# Designing a minibinder for a bacterial thioesterase

The surface this binder covers on its target, a bacterial thioesterase, has two parts. One is an exposed β-strand whose backbone is available for pairing. Beside it lies a patch formed by phenylalanines, the glycine-rich start of a helix and neighboring loops.

Target sequence: MSNSLNIETHKTINHNLCGTPKKISAGESLIEMKTTKDMAVDNKGLVHGGFIFGLADHAAMLAVNHPFVVLSGSSCRFLKPAMPGQLLIAEGKIIDEDGRKKTARVTVRRENEIIFTGDFTCVVLENHVLSPVQQSS

Starting binder, 72 residues: VTEETVERDIEELQKDGYAVIRFEFDPDLPEYILAQVQAVLEFFQSKGIDATLKIFKDEDGNLFAALIFFRI

Modelled complex:
């Protein structure tokens, strides 16, 4: 249906550092990020794991795509390192729903190689009175 | 306190409004995994979120790292 992205959460997140959304549909997200030297932890070119996690978290939140979504937990696997100059593709997919609790599985790929996986347990809160996430971006 | 209670503590934390991020260790590359856990901690710190890092074993002897922070 729509070819425009209907982003309901993380609206002010830095796409250069946490990935650019490319596709959002019901229960699915696709986000890509070109890694840069600014993301490296040293001169040997290891991309800081925080950017990989941030990319994956972004994909999980956009798979749920609700203004009151919060992260409740995650089980993460760092499988392979990333280096500057690589195009990373994060795909998030809701794999389980139990009321307001939704589990999004994220894979981060470099070409055909999976470098990170994680299951993200998200909760969609009923109201915004307490700002369910400190960052409303 | 037994290793079993660590997993129950995680469930109770989540019920109390904390988020818990668990990282599986690769027994062949534990230092690499710890570096990634530290990087994720720094990610949350850069967002102004104060997270606590704990290392624990489950009943089967598998090592895990957990980052714990209050879900405001």

The binder's first strand pairs with target Ser72, Ser74 and Cys76, while its second helix lies across target His48, Gly49, Gly50, Phe53 and Phe78. All structures and outcomes here are computed predictions, plausible but not checked by experiment. Each candidate edits the best design so far and is compared with it.

## Candidate 1: Q14L, F23H, E24L, R71H

Problem: What happens when these edits alter the binder's first helix and two strands?

Solution: The candidate is predicted to bind worse and cannot be placed reliably. In the starting design, Phe23 rests against target Cys76 and Phe78, and Glu24 forms a salt bridge with target Arg77. Histidine is more polar and leucine is uncharged, so both contacts may suffer. The binder's Gln14 hydrogen bond to target Ser72 and Arg71 contact with target Val70 are also at stake.

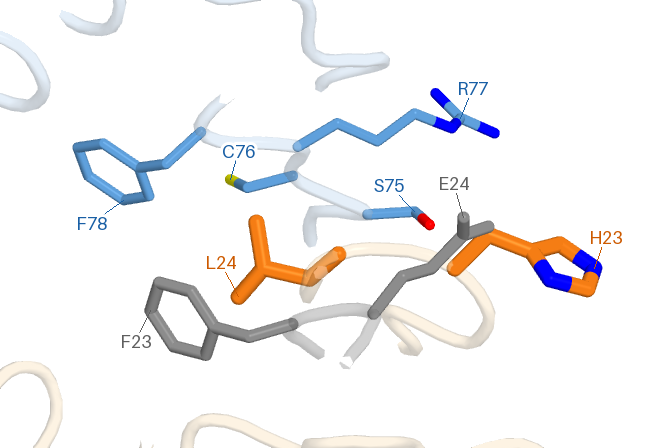
F23H and E24L, laid onto the earlier pose near target Cys76, Arg77 and Phe78, with old side chains gray, new ones orange and target residues blue. These views use one predicted model apiece and draw its polar contacts as dashes; the text goes by what most predictions agree on, which may be fewer bonds.

## Candidate 2: E24D, K47M

Problem: Does a shorter acid on the first strand, with methionine on the second helix, matter?

Solution: Predicted binding is about the same, and neither edit is kept. Binder Asp24 preserves the backbone pairing with target Cys76 and the salt bridge to Arg77, suggesting that either acid can reach. Binder position 47 makes no lasting contact before or after.

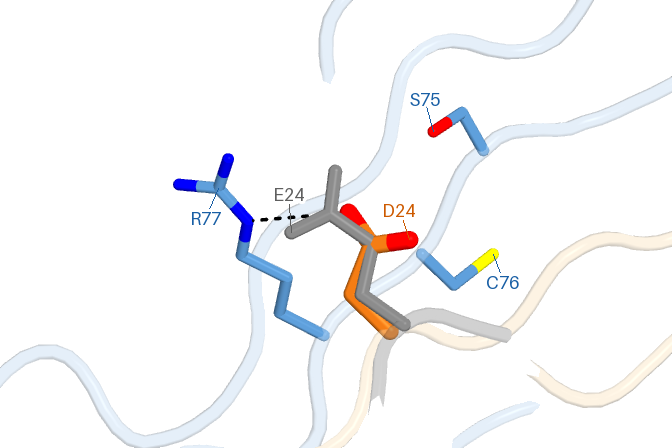
E24D beside target Ser75, Cys76 and Arg77.

## Candidate 3: V20T, I21E, E24D, I72L

Problem: How does a more polar first strand fare, along with a changed last residue?

Solution: The calculation disfavors it and finds no dependable pose. Binder Ile21 had nestled against target Phe53, Leu71 and Ser74, where burying a glutamate would probably be costly. That makes I21E the main suspect, since Val20 pairs through its backbone, Asp24 was tolerated and binder Ile72 lies off the interface.

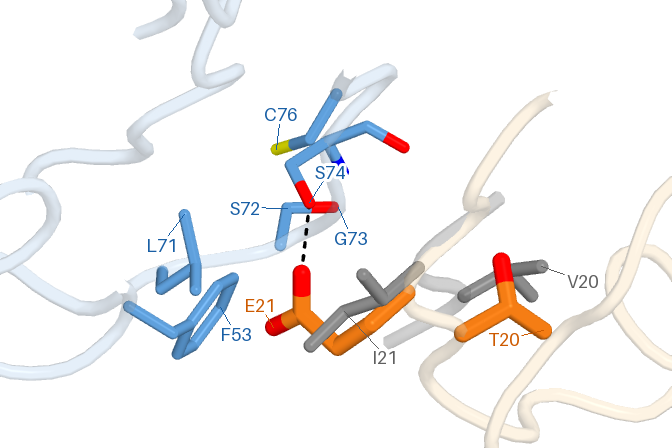
I21E and V20T near target Phe53, Leu71, Ser72 and Ser74.

## Candidate 4: E24P, A39L, F44Y, I72N

Problem: What follows from a strand proline, larger helix residues and a polar last residue?

Solution: The modelled interaction gets weaker, with no trustworthy pose. Proline lacks the amide hydrogen used in strand pairing, which could disturb binder position 24 opposite target Cys76. Leucine may also crowd target His48 and Gly49, where binder Ala39 fitted, and Tyr44 adds a hydroxyl to the ring that met target Phe53.

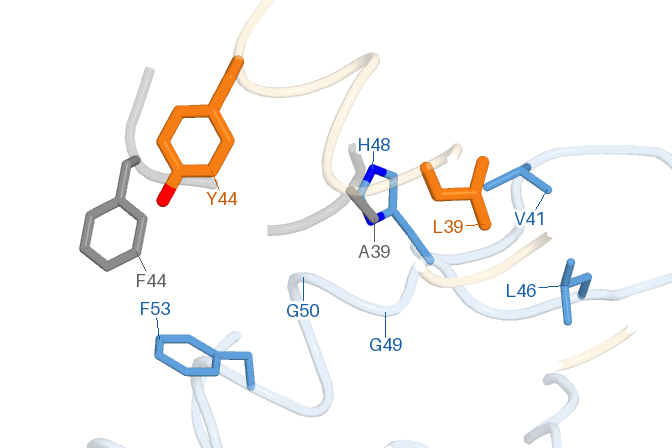
A39L and F44Y near target His48, Gly49, Gly50 and Phe53.

## Candidate 5: Q36F, E42N, F43L, F69M

Problem: What comes of reworking the second helix and third strand?

Solution: These edits are expected to hurt, and the binder's placement becomes uncertain. Binder Gln36 had hydrogen-bonded to the backbone of target Gly49, which a phenylalanine side chain cannot do. Asn42 is shorter than the glutamate that reached target His48. Binder Phe43, on target Gly50, and Phe69, grazing target Leu71, change too, so the cause remains open.

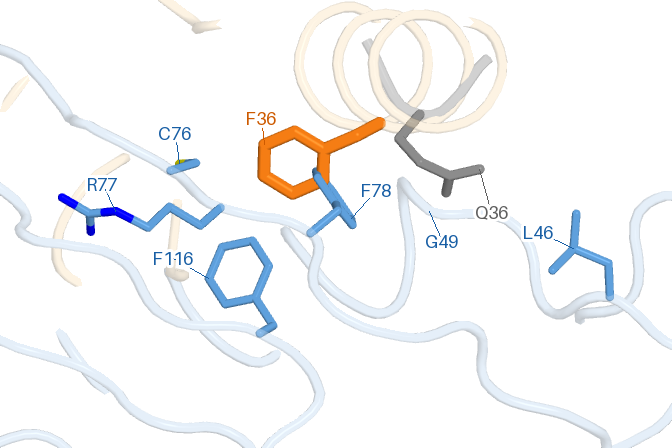
Q36F laid onto the earlier pose near target Leu46, Gly49 and Phe78.

## Candidate 6: V20L, F44Y

Problem: How do two conservative edits, in strand and helix, fare?

Solution: The pair is predicted to bind more weakly, without a convincing pose. Binder Val20 pairs with target Ser72 and Ser74, and leucine favors strands less than β-branched valine does. Alternatively, the hydroxyl of binder Tyr44 may sit poorly beside target Phe53.

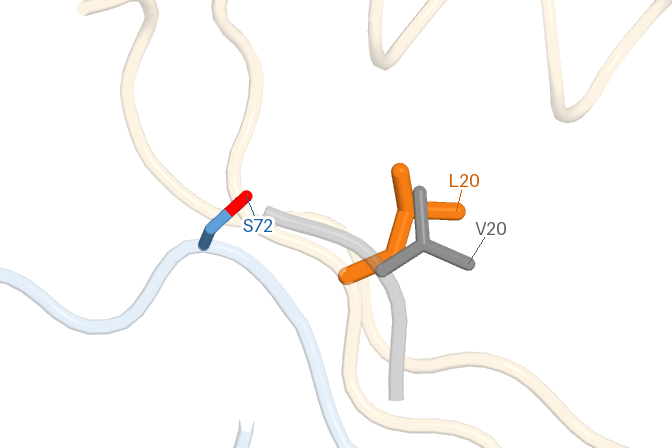
V20L beside target Ser72.

## Candidate 7: F23L, Q36H, A39V, K47S

Problem: What if a strand phenylalanine becomes leucine while three helix positions change?

Solution: Predicted binding is worse, and no pose is reliable. Binder Val39 adds bulk against target His48 and Gly49, His36 may miss glutamine's bond to the Gly49 backbone, and Leu23 replaces a ring resting on target Phe78. Any of these could matter; binder Lys47 had no stable contact to lose.

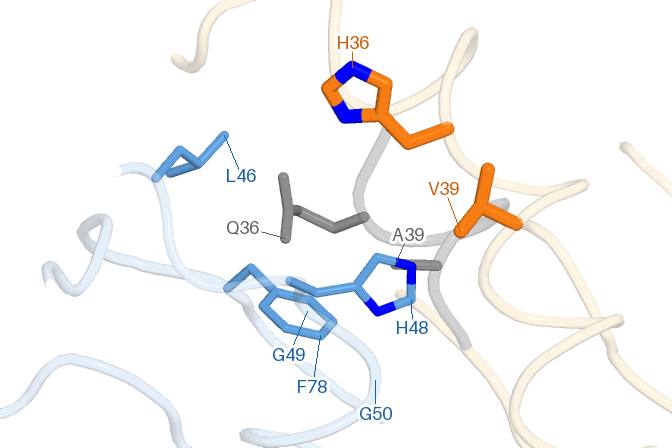
Q36H and A39V laid onto the earlier pose near target His48, Gly49 and Phe78.

## Candidate 8: F23I, A39G

Problem: What do smaller side chains in the strand and helix do?

Solution: This candidate is predicted to bind far better and becomes the best design so far. Binder Ile23 keeps target Phe78 but leaves Cys76, while Gly39 only skims target His48, Gly49 and Gly50. Elsewhere, binder Tyr32 gains target Leu46, and Arg71 bonds to target Ser72. Removing a methyl may let the helix settle, and isoleucine suits a strand, but their contributions cannot be separated.

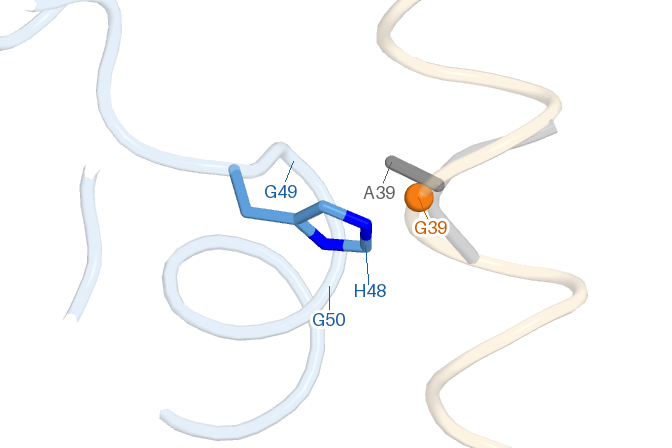
A39G opposite target His48, Gly49 and Gly50.

## Candidate 9: R22L, G39L

Problem: How does leucine serve at these strand and helix positions?

Solution: The modelled interaction gets much weaker, leaving no credible pose. Binder Arg22 had paired with target Ser74 and Cys76 and leaned on Ser75. Leucine can still pair, so crowding of target His48 to Gly50 by binder Leu39 seems likelier, consistent with the earlier candidates that enlarged this position.

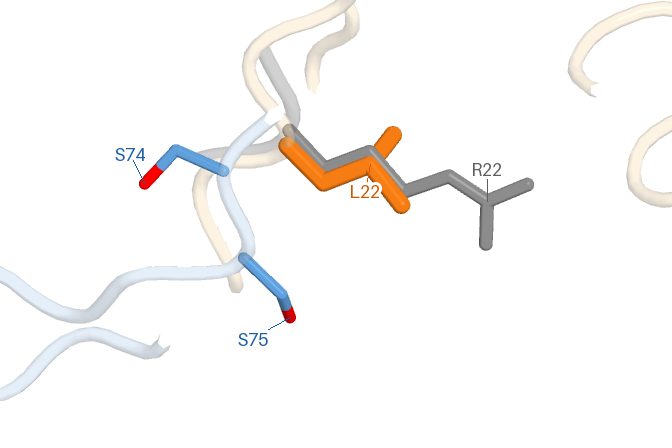
R22L beside target Ser74 and Ser75.

## Candidate 10: Y32F, A35F

Problem: What do two phenylalanines early in the second helix bring?

Solution: The prediction hardly moves, so both edits are left behind. Binder Phe32 stays against target Phe78, Lys80 and Pro81, but loses Leu46 and tyrosine's hydrogen bond to the Lys80 backbone. Binder Phe35 now covers target Leu46, which alanine only brushed, so gains and losses may cancel.

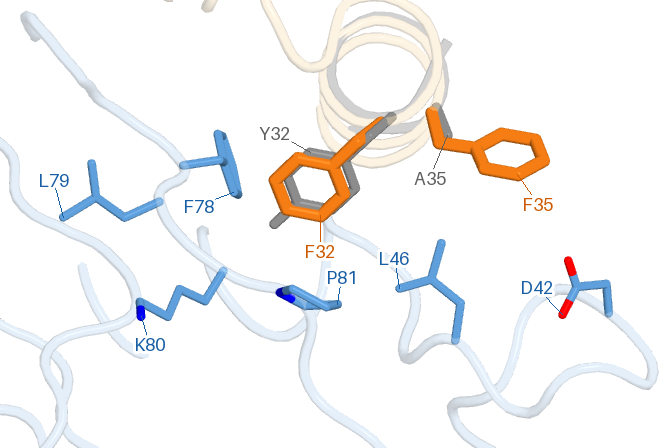
Y32F and A35F near target Leu46, Phe78, Lys80 and Pro81.

## Candidate 11: E24Q, Y32F, Q36R, R71A

Problem: What happens when charges are rearranged alongside Y32F?

Solution: The calculation strongly disfavors this candidate and cannot settle on a pose. Binder Gln24 cannot form a salt bridge with target Arg77, and Ala71 is too short to replace arginine along target Val70 to Ser72. Binder Arg36 may also force a long, charged side chain between target Gly49 and Phe78.

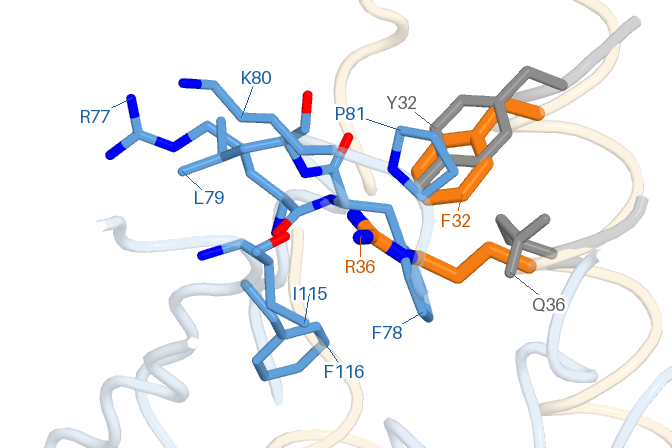
Y32F and Q36R laid onto the earlier pose near target Phe78, Lys80 and Pro81.

## Candidate 12: A19L, V40W, E42A, F69L

Problem: How does this set of hydrophobic replacements fare?

Solution: It is expected to hurt greatly, and no reliable pose emerges. Binder Val40 fits against target Phe53 and Phe78, where tryptophan is probably too large. Binder Ala42 also gives up the hydrogen bond to target His48, and Leu19 adds bulk beside target Ser72. Binder Phe69 had no consistent contact.

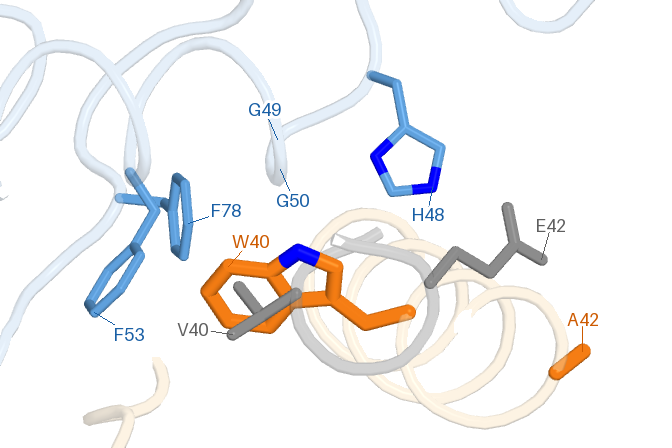
V40W and E42A near target His48, Phe53 and Phe78.

## Candidate 13: Q14R, I33K

Problem: What does a positive charge on each helix do?

Solution: The candidate is predicted to bind more tightly, and both edits carry forward. Binder Arg14 loses glutamine's faint touch on target Ser72, and Lys33 only grazes target Phe78, where isoleucine packed. Binder Glu24 gains a hydrogen bond to target Ser75, but Arg71 loses contacts with target Val70 and Ser72. These changes do not readily explain the gain.

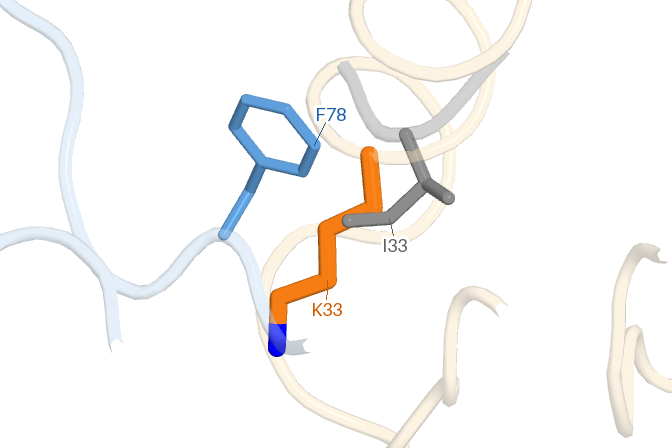
I33K beside target Phe78.

## Candidate 14: Q36Y, V40M

Problem: What happens with larger residues midway along the second helix?

Solution: Binding is predicted to be far worse, with no dependable placement. Binder Gln36 sat against target Gly49 and Phe78, and Val40 against Phe53 and Phe78. Both replacements may overfill this space, an inference that fits the other edits tried at these positions.

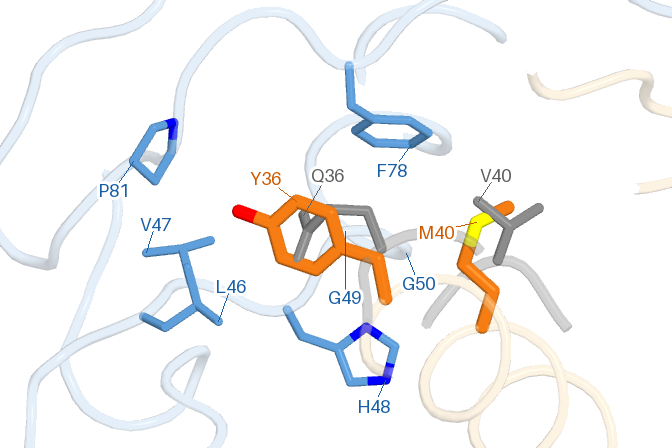
Q36Y and V40M near target His48, Gly49 and Phe78.

## Candidate 15: E7R, E24D, Y32F, A35S

Problem: How do two familiar edits fare with a new arginine and serine?

Solution: The calculation favors the combination, which becomes the best design so far. Binder Phe32 loses its hydrogen bond to target Lys80 but adds Leu79 to its packing. Ser35 brushes target Val41 and Leu46, and binder Gln36 bonds to the target's Val47 backbone. Asp24 keeps its strand pairing, though here without the salt bridge or the bond to target Ser75, and binder Arg7 makes no stable contact. A better-seated helix is one possible explanation.

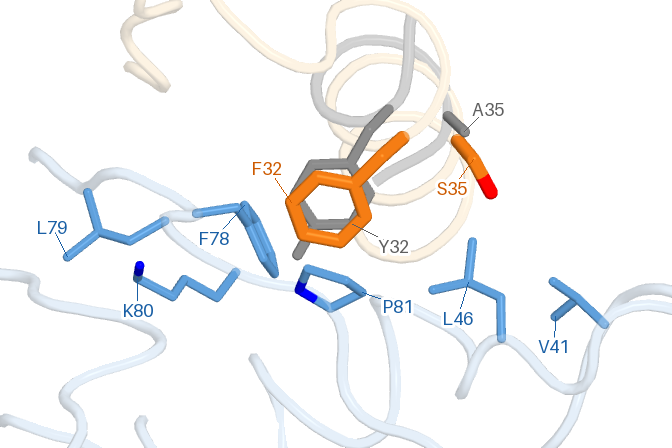
Y32F and A35S near target Val41, Leu46, Phe78 and Leu79.

## Candidate 16: I10R, K33Q

Problem: What do a first-helix arginine and a second-helix glutamine contribute?

Solution: The modelled interaction gets stronger, and both are kept. Unlike isoleucine, binder Arg10 reaches the target, hydrogen-bonding to Ser75 and the backbone of Ser74. Binder Gln33 bonds to the backbone of target Phe78, which lysine only grazed. Both plausibly satisfy exposed polar groups along the target's strand.

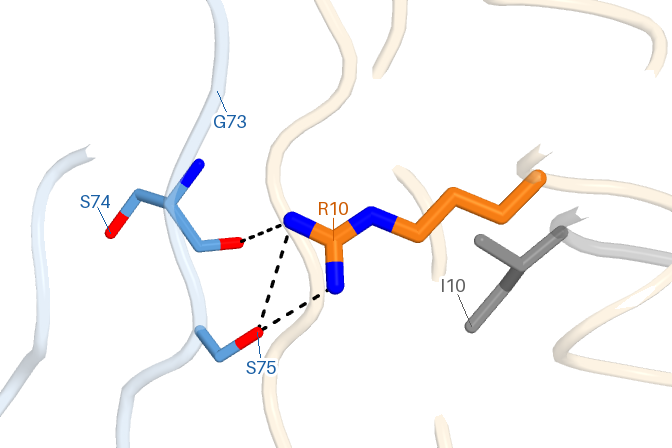
I10R near target Gly73, Ser74 and Ser75.

## Candidate 17: L29Q, P30Q, F43L, K57R

Problem: What follows from glutamines around the second helix's start, plus two conservative edits?

Solution: Together they are expected to help, and all carry forward. Binder Gln29 hydrogen-bonds to the backbone of target Leu79, which leucine merely brushed, perhaps accounting for the gain. Binder Leu43 covers target Gly50 as phenylalanine did, while Gln30 and Arg57 stay off the interface.

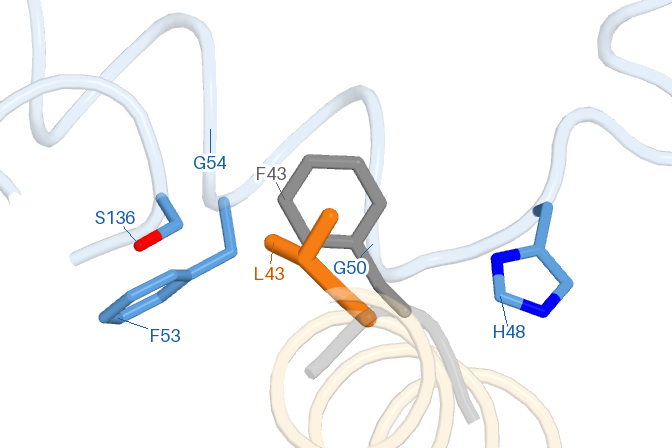
F43L near target His48, Gly50 and Phe53.

## Candidate 18: R10A, Y18F, E42D, L43E

Problem: What happens when these edits trim side chains and add an acid?

Solution: The candidate is predicted to bind much more weakly. Binder Ala10 loses the bonds to target Ser74 and Ser75, and Asp42 touches target His48 without hydrogen-bonding. Glu43 puts a charge against target Gly50, probably at a cost in lost hydration. Binder Phe18 still just grazes target Ser72, and Asp24's salt bridge to target Arg77, present in the best design so far, disappears.

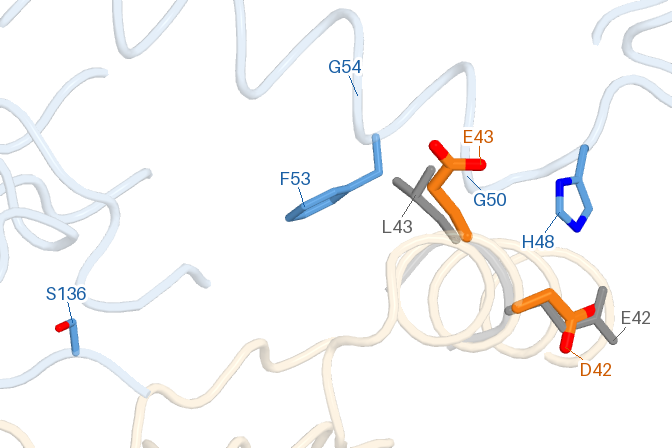
L43E and E42D near target His48, Gly50 and Phe53.

## Candidate 19: D9T, R10I, F32Y, K47L

Problem: What comes of restoring two starting residues alongside two other helix edits?

Solution: The calculation disfavors this candidate. Binder Ile10 drops the bonds to target Ser74 and Ser75, while Tyr32 regains its bond to the Lys80 backbone but loses Leu79. Binder Arg14 nears the like-charged target Lys101, and Asp24's salt bridge is lost. Binder positions 9 and 47 stay out of contact. Losing Arg10 is a plausible cause, shared with the previous candidate.

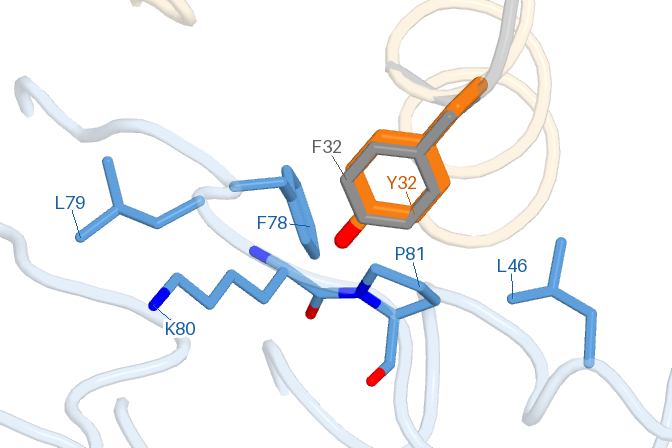
F32Y near target Leu46, Phe78, Leu79, Lys80 and Pro81.

## The final design

Candidate 17 is the overall best, predicted to bind far better than the start and with a confidently modelled interface. It carries E7R, I10R, Q14R, F23I, E24D, L29Q, P30Q, Y32F, I33Q, A35S, A39G, F43L and K57R.

Final sequence: VTEETVRRDREELRKDGYAVIRIDFDPDQQEFQLSQVQGVLELFQSKGIDATLKIFRDEDGNLFAALIFFRI

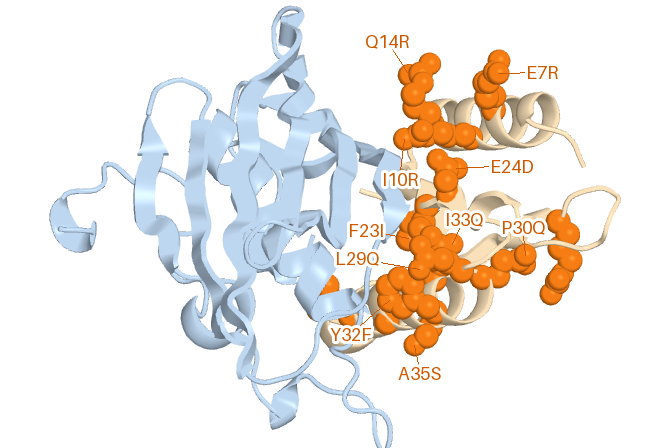
The final complex, with the target pale blue, the binder pale orange and side chains that differ from the start as orange spheres.

## What this target wants

The predictions favor a binder strand that pairs through positions 20, 22 and 24 with target Ser72, Ser74 and Cys76. It carries hydrophobic Ile21 and Ile23 toward target Phe53 and Phe78, and acids at 24 and 26 toward Arg77.

On the binder's second helix, they favor an aromatic ring at 32, glutamine at 36, compact valine at 40, nonpolar residues at 43 and 44, and glycine at 39, opposite target His48 to Gly50. Around this core, binder Arg10, Gln29, Gln33 and Glu42 supply hydrogen bonds to the target's strand, loop backbone and His48.

The calculations argue against bulk at binder positions 36, 39 and 40, charge at 21 or 43, proline in the pairing strand and removal of Arg10. Because every candidate combines edits, these preferences are inferences from the overall pattern.